User: The target is Fic (filamentation induced by cAMP protein) from Actinomycetota, possibly a single domain of it.

Target sequence: MSGLPLADFLLIAEAVIGVDSARLERLPGIARAESALAAPNAGFGDVELYPELHKKAAILCSRIVRNHPLPDGNKRVGYVCMIEFIRRNGAVGARREP

Starting nanobody, numbered sequentially along the chain: QVQLQESGGGLVQAGGSLRLSCTASGRTSIIKIVGWFRQAPGKEREFVATVEWSGGSTDYADSVKGRFTISRDNAKNTVYLQMNSLKPEDTAVYYCAASRLYTSGMEFLYSYWGQGTQVTVSS

This is the structural model for those sequences.
Amino acid sequence: MSGLPLADFLLIAEAVIGVDSARLERLPGIARAESALAAPNAGFGDVELYPELHKKAAILCSRIVRNHPLPDGNKRVGYVCMIEFIRRNGAVGARREP
Amino acid sequence: QVQLQESGGGLVQAGGSLRLSCTASGRTSIIKIVGWFRQAPGKEREFVATVEWSGGSTDYADSVKGRFTISRDNAKNTVYLQMNSLKPEDTAVYYCAASRLYTSGMEFLYSYWGQGTQVTVSS
Repeated sequence: MSGLPLADFLLIAEAVIGVDSARLERLPGIARAESALAAPNAGFGDVELYPELHKKAAILCSRIVRNHPLPDGNKRVGYVCMIEFIRRNGAVGARREP
Repeated sequence: QVQLQESGGGLVQAGGSLRLSCTASGRTSIIKIVGWFRQAPGKEREFVATVEWSGGSTDYADSVKGRFTISRDNAKNTVYLQMNSLKPEDTAVYYCAASRLYTSGMEFLYSYWGQGTQVTVSS
């Protein structure tokens, strides 16, 4: 399953809190966002800690909220990121159907 | 920094066809996906179709599958919505929108919007 890129996180955050994504990228908390975005695909070799889609999405949201990478809107951004993560990974087969 | 202009709307009888166009100008290199949304009077705006700017992958709302086709002309920075077998329920203002990220269905993630074009389908 594909993770959510930092660029997409920043564009989602821009849409939610109204601050330009270039400004958001320069925040001191941005490393905490990168950490949260990596969490759904964490594992050891071929073994994933969170193999199920909805568990991955919940971990993504939880880590965005817990890590608090933004000065405001972390709950809303976490929720939107979770929804987009599910859509991209749950809908991939339907979008690629011949 | 992206401007979108729709054209091709109008009045058509049920069962007819229309082709909408959306021409993008400005910094089109930042576009990842283009979508069509529509809003009927008194209703919330709804997703219709999307096409990925570079790859051409498409997606459709269930209500239009098999009747509408979205496409892109690489040379003209233009996205088309071919609407066939039109029904009165398709009456709405149709908006072209562009996003800097790959998405569909969540209109607030679309940063650039056209002004809309009216489609009216008479019974």

Reply: Every structure and effect described here is a computer prediction, not a measurement.

User: Do I33S, S104P and E107L together make this nanobody a weaker predicted binder?

Reply: Yes, a weaker one. The binder's Ile33 in CDR1 and Glu107 in CDR3 have no consistent target contact, and its Ser104 only grazes the target's Arg87. The variant cannot be placed confidently, so the contacts don't explain the loss. The starting design remains the baseline.

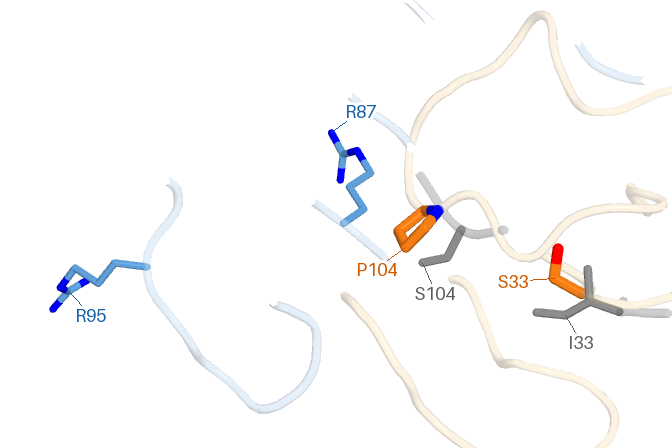
S104P and I33S near the target's Arg87 and Arg95, with old side chains gray, new ones orange and target residues blue. The close-ups each come from a single predicted structure, whose polar contacts are dashed; the text goes by what most predictions agree on, which may be fewer bonds.

User: Should the combination R100I, L101V and F108D be avoided?

Reply: Yes, predicted binding drops sharply. In the baseline's CDR3, Arg100 lies against the target's Leu11 and forms a salt bridge with Glu14, Leu101 touches Asp8 and Leu11, and Phe108 covers Ala15 and Val80. No reliable pose emerges for the variant. Putting a charge on that nonpolar patch may be costly, but the three effects can't be separated.

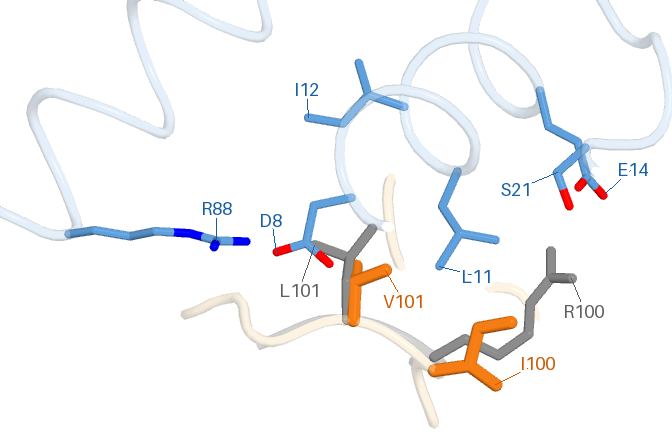
L101V and R100I, laid onto the baseline pose, near the target's Asp8, Leu11 and Glu14.

User: Do E52I, D59Y and Y102W give the target a stronger predicted partner than the baseline?

Reply: No, a far weaker one, with no dependable pose. In CDR2, the binder's Glu52 has no stable contact, while Asp59 pairs with the target's Arg95. In CDR3, Tyr102 makes a backbone hydrogen bond to the target's Arg88. Losing the charge pair or enlarging the ring could each contribute.

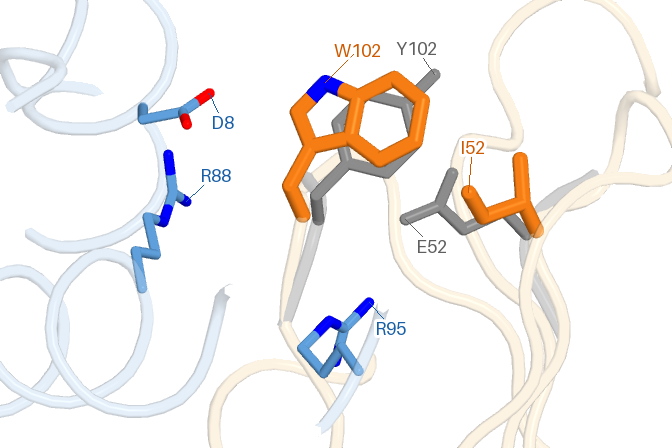
Y102W and E52I, overlaid on the baseline pose, with the target's Asp8, Arg88 and Arg95.

User: Would F108L make the binder better?

Reply: Probably, yes; the predicted gain is large. The binder's Phe108 touches the target's Ala15 and Val80, whereas Leu108 keeps only Ala15, and the binder's Met106 and Leu109 now reach Val80. The smaller, still hydrophobic side chain seems to let its neighbors settle against the target's helix. F108L joins the baseline.

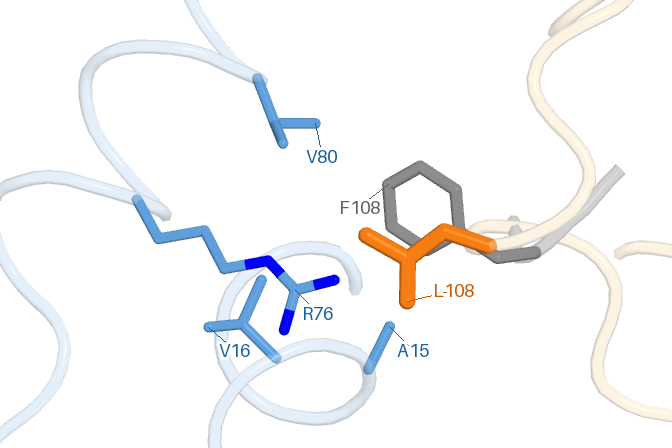
F108L beside the target's Ala15, Val16, Arg76 and Val80.

User: Is the binder predicted to be weaker with T103V, S104L and M106G?

Reply: Yes, much weaker. In the baseline's CDR3, Thr103 hydrogen-bonds to the target's Glu84, Ser104 rests on Arg87, and Met106 covers Val80 and Ile83. The variant's placement is uncertain. Valine lacks threonine's hydroxyl and glycine has no side chain to pack, so polar and nonpolar contacts may both suffer.

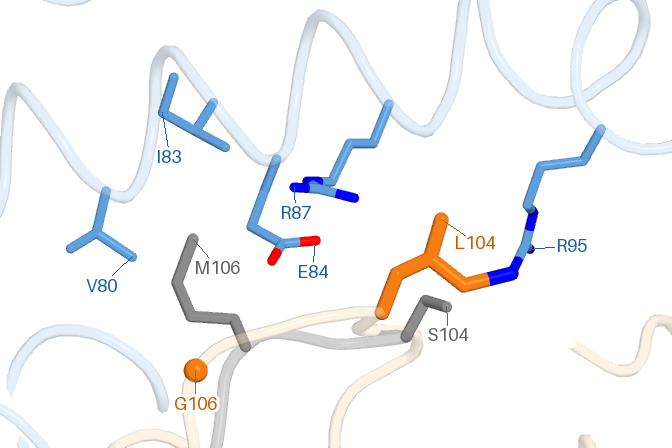
S104L and M106G near the target's Val80, Ile83, Glu84 and Arg87.

User: Should I steer clear of R100N, M106Y and L108F together?

Reply: Yes, modelled binding falls steeply, and no trustworthy pose remains. Asparagine lacks the charge that the binder's Arg100 offers the target's Glu14, and tyrosine puts a rigid ring where Met106 fits against Val80 and Ile83. L108F also undoes the earlier gain beside the target's Ala15, which plausibly explains part of the fall.

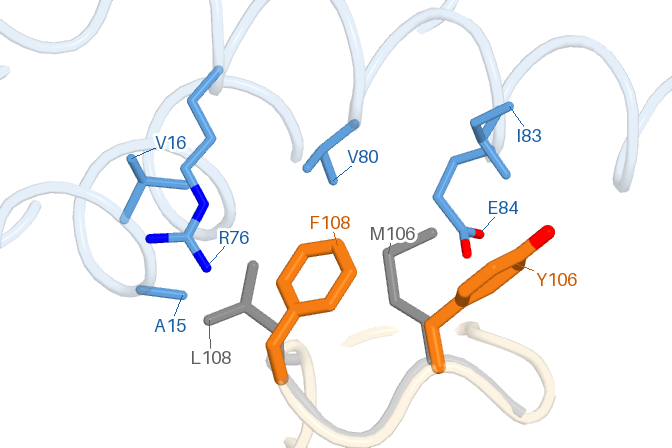
L108F and M106Y, placed on the baseline pose, near the target's Ala15, Val80 and Ile83.

User: Would T103W, S104E and L109P yield a stronger partner in the predictions?

Reply: No, a much weaker one. The binder's Thr103 bonds to the target's Glu84, Ser104 meets Arg87, and Leu109 spans Ile12, Val80 and Glu84. The variant has no convincing pose. Tryptophan may crowd Glu84 and proline may distort the loop, though neither is tested alone.

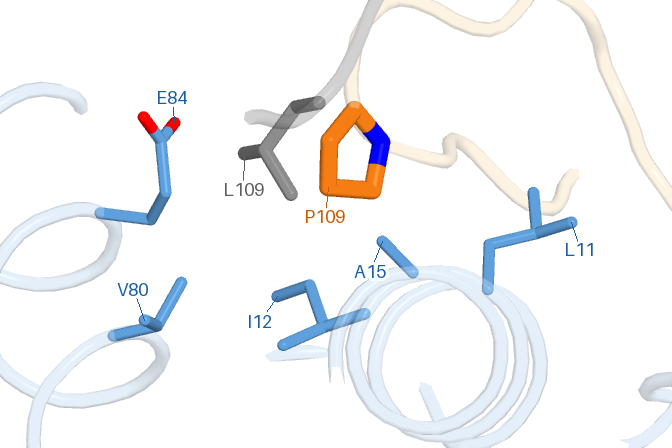
L109P, superimposed on the baseline pose, near the target's Ile12, Val80 and Glu84.

User: Would I31V, V34T and S104P improve the binder?

Reply: Probably, yes; predicted binding is stronger. The binder's CDR1 positions 31 and 34 make no lasting target contact before or after, and Pro104 rests on the target's Arg87 as serine does. The differences lie elsewhere. The binder's Glu52 and Asp59 gain salt bridges to Arg87, and Leu101 reaches the target's Glu84. Meanwhile Arg100 loses its bridge to Glu14, and Tyr102 its backbone bonds to Arg87 and Arg88.

Proline may stiffen CDR3 helpfully, but it also appears in the weaker first trial, and no edit here is isolated. All three enter the baseline.

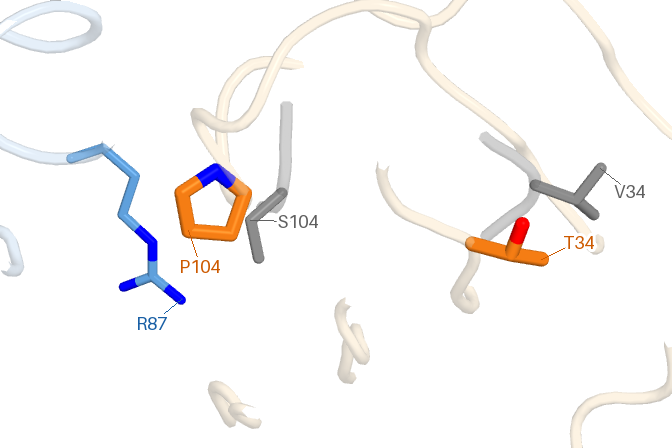
S104P and V34T, shown with the target's Arg87.

User: Do T103I, G105L and M106D weaken predicted binding?

Reply: Yes, greatly, and the pose becomes uncertain. The binder's Thr103 now bonds to the target's Glu84 through both backbone and side chain, and isoleucine cannot supply the latter. Gly105 has no regular contact but may allow the loop to turn. Replacing Met106 with aspartate offers a charge to the target's hydrophobic Val80 and Ile83, a likely mismatch.

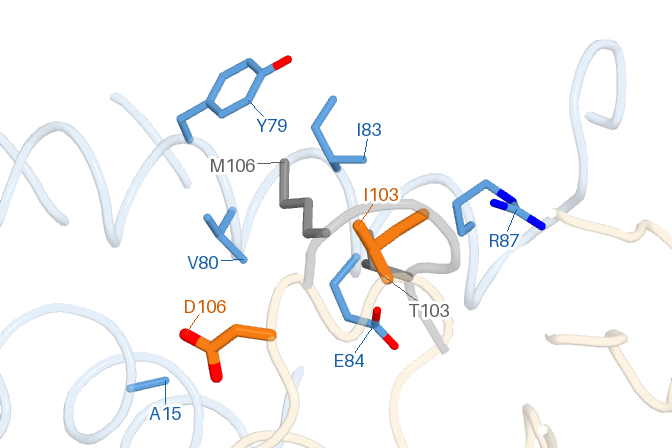
T103I and M106D near the target's Val80, Ile83 and Glu84.

User: Is E52F an edit to avoid?

Reply: Yes, computed binding drops a long way. The binder's Glu52 pairs with the target's Arg87, whereas Phe52 lies against Ala91, and the pose moves. The binder's Tyr102 gains packing on the target's Glu84, and Leu109 trades Val80 for Ile12. The loss may reflect this rearrangement rather than the missing charge alone.

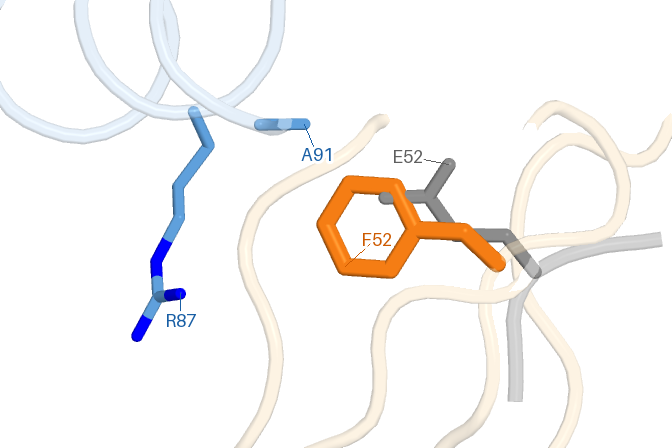
E52F with the target's Arg87 and Ala91.

User: Does E52Y give the target a stronger predicted partner?

Reply: No, about an equivalent one. The binder's Tyr52 also exchanges the Arg87 salt bridge for contact with the target's Ala91, while Tyr102 adds packing on Glu84 and Val92. So that bridge appears replaceable. Unlike phenylalanine, tyrosine preserves the pose, perhaps because its hydroxyl suits these polar surroundings. The baseline keeps Glu52.

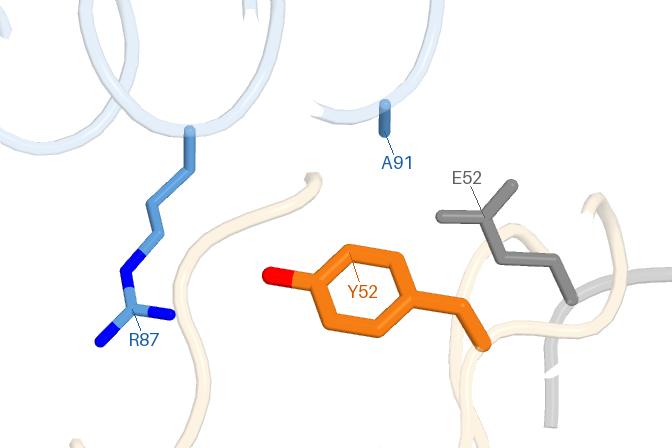
E52Y with the target's Arg87 and Ala91.

User: Would M106G, L108A and Y110F make a better binder?

Reply: Probably not; it looks far worse, with no credible predicted pose. The binder's Met106 covers the target's Val80 and Ile83, and Leu108 covers Ala15, so trimming both likely removes much of the hydrophobic contact. Tyr110, also in CDR3, has no persistent contact, and its share is unknown.

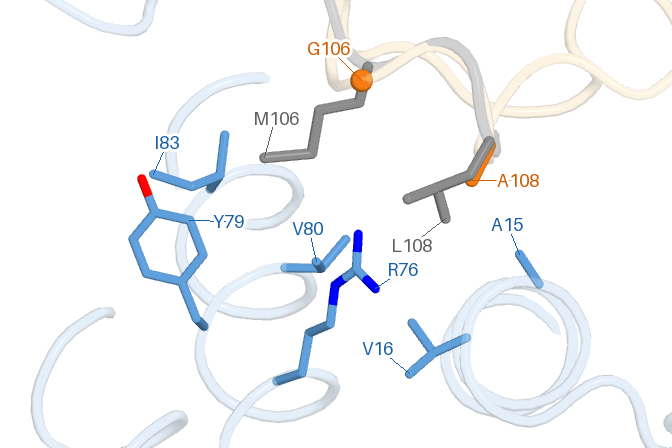
M106G and L108A, laid onto the baseline pose, near the target's Ala15, Val80 and Ile83.

User: Does L109I make it a weaker binder in the predictions?

Reply: Yes, far weaker. The binder's Leu109 sits against the target's Val80, but Ile109 only brushes Val80 and Ala15. Added contact between the binder's Tyr102 and the target's Glu84 doesn't compensate. Isoleucine is as hydrophobic as leucine but branches nearer the backbone, so shape seems to matter here.

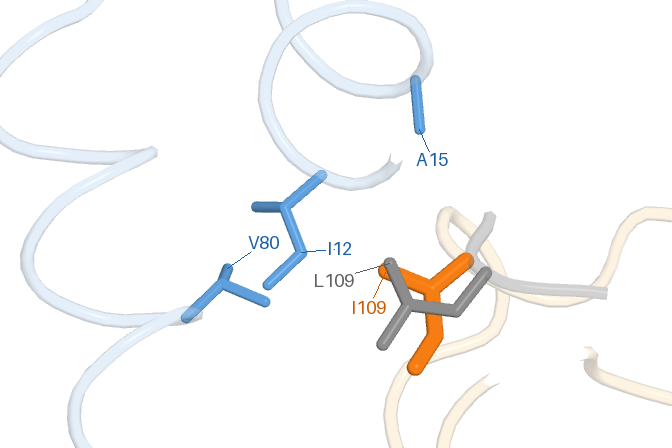
L109I beside the target's Ile12, Ala15 and Val80.

User: Should S57R, Y102W and L109Y as a set be avoided?

Reply: Yes, expected binding falls sharply, and the variant cannot be positioned reliably. The binder's Ser57 in CDR2 skims the target's Arg87, which an arginine could repel. Tyr102 lies along the target's Arg87 and Arg88 with a backbone bond to Glu84, and Leu109 meets Val80. Larger side chains may not fit at either place.

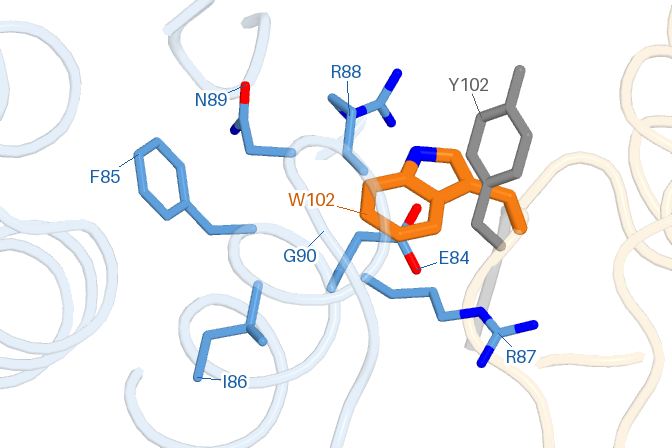
Y102W, overlaid on the baseline pose, near the target's Glu84, Arg87 and Arg88.

User: Do E52Q, S57F and L101Y make a stronger predicted partner than the baseline?

Reply: No, a far weaker one, whose pose is unresolved. The first two edits remove the binder's Glu52 charge and add bulk at Ser57, both beside the target's Arg87. The binder's Leu101 nestles among the target's Asp8, Leu11, Ile12 and Glu84, where tyrosine may be too large. Since E52Y is tolerated, the lost charge need not be the cause.

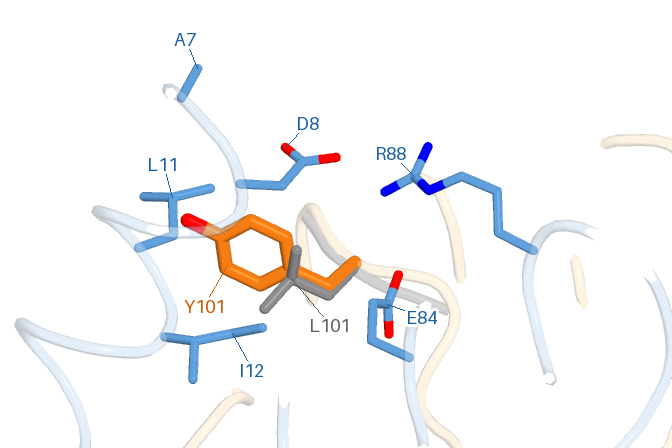
L101Y, placed on the baseline pose, among the target's Asp8, Leu11, Ile12 and Glu84.

User: Would L109F make the binder better?

Reply: Probably not; the prediction is far worse. The binder's Phe109 contacts the target's Ala15 in place of Val80, and the pose changes. The binder's Arg100 gains a salt bridge to Asp8, but Asp59 and Pro104 lose the target's Arg87, and Met106 loses Val80. Together with L109I, this suggests a close fit around leucine.

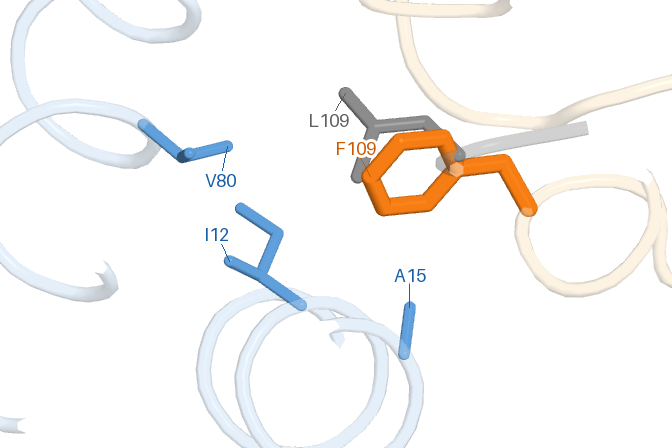
L109F beside the target's Ile12, Ala15 and Val80.

User: Does Y102F weaken the modelled binding?

Reply: Not weaker, just about equivalent. The binder's Phe102 keeps the backbone bond to the target's Glu84 and the packing on Arg87 and Arg88, and also rests on Glu84. The ring and backbone seem to do the work, with the hydroxyl adding little. The baseline retains Tyr102.

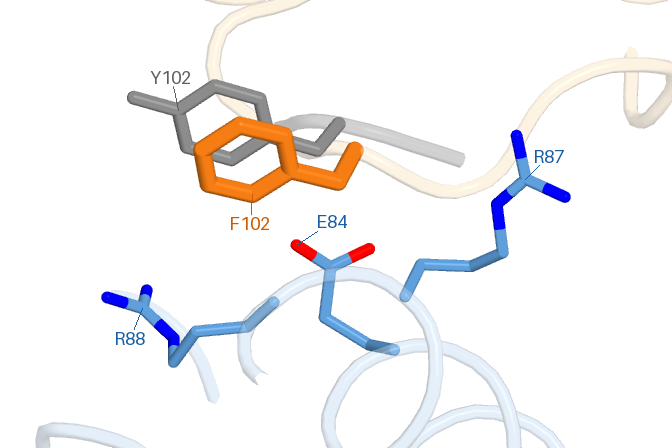
Y102F with the target's Glu84, Arg87 and Arg88.

User: Should E52K be avoided?

Reply: Yes, predicted binding drops heavily, leaving no well-defined pose. The binder's Glu52 attracts the target's Arg87, whereas lysine would bring like charges together. Repulsion is a reasonable inference, given that neutral tyrosine is tolerated here, though phenylalanine shows that being uncharged isn't enough.

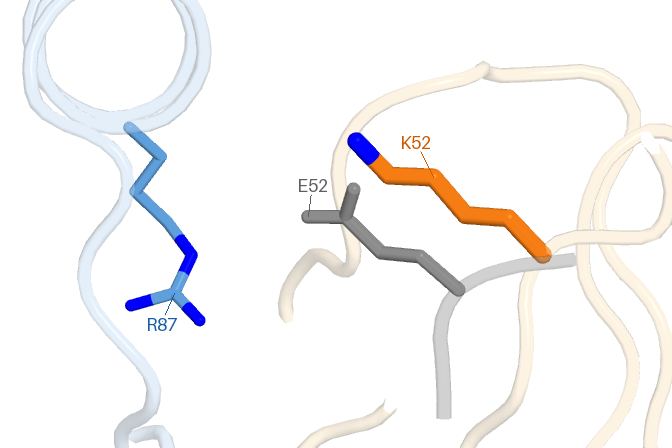
E52K beside the target's Arg87.

User: Do L101I, Y102H and L108S offer the target a stronger predicted partner?

Reply: No, a much weaker one, without a reliable pose. Isoleucine reshapes the binder's Leu101 among the target's Asp8, Leu11, Ile12 and Glu84. Histidine gives position 102 a smaller, more polar ring for Arg87 and Arg88, and serine removes Leu108's hydrophobic cover on Ala15. Any of these could loosen the packing.

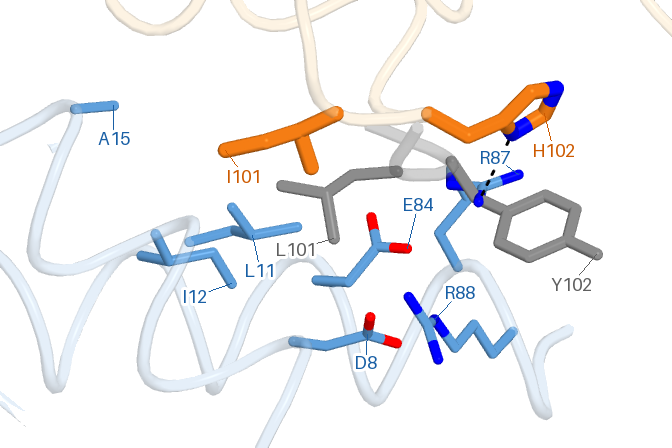
L101I and Y102H near the target's Asp8, Leu11, Ile12, Arg87 and Arg88.

User: Which design comes out best overall, and what does this target want?

Reply: The best carries I31V, V34T, S104P and F108L. It is predicted to bind far better than the starting design, and its interface is modelled with confidence.

Final sequence: QVQLQESGGGLVQAGGSLRLSCTASGRTSIVKITGWFRQAPGKEREFVATVEWSGGSTDYADSVKGRFTISRDNAKNTVYLQMNSLKPEDTAVYYCAASRLYTPGMELLYSYWGQGTQVTVSS

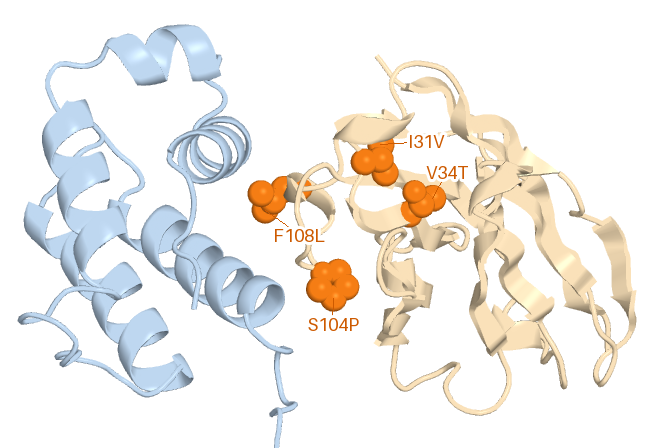
The whole final complex, with the target pale blue, the binder pale orange and side chains that differ from the start as orange spheres.

The predictions favor a CDR3 that lays medium-sized hydrophobic side chains against the target's helices: Leu101 by Leu11 and Ile12, Met106 on Val80 and Ile83, Leu108 on Ala15, and Leu109 on Val80. Single edits give the firmest evidence, with leucine well ahead of phenylalanine at 108, and of both isoleucine and phenylalanine at 109.

The favored design meets the target's Glu84 with hydrogen bonds from Thr103 and the backbone of position 102, where either tyrosine or phenylalanine can lie along Arg87 and Arg88. It also surrounds the target's Arg87 with Pro104 and the acidic Glu52 and Asp59, although tyrosine serves about as well at 52.

The predictions argue against lysine or phenylalanine at the binder's position 52 and against reshaping Leu109. Less certainly, since those edits come in groups, they discourage tiny or charged residues at 106 and 108, larger rings at 101 and 102, and losing the hydroxyl of Thr103.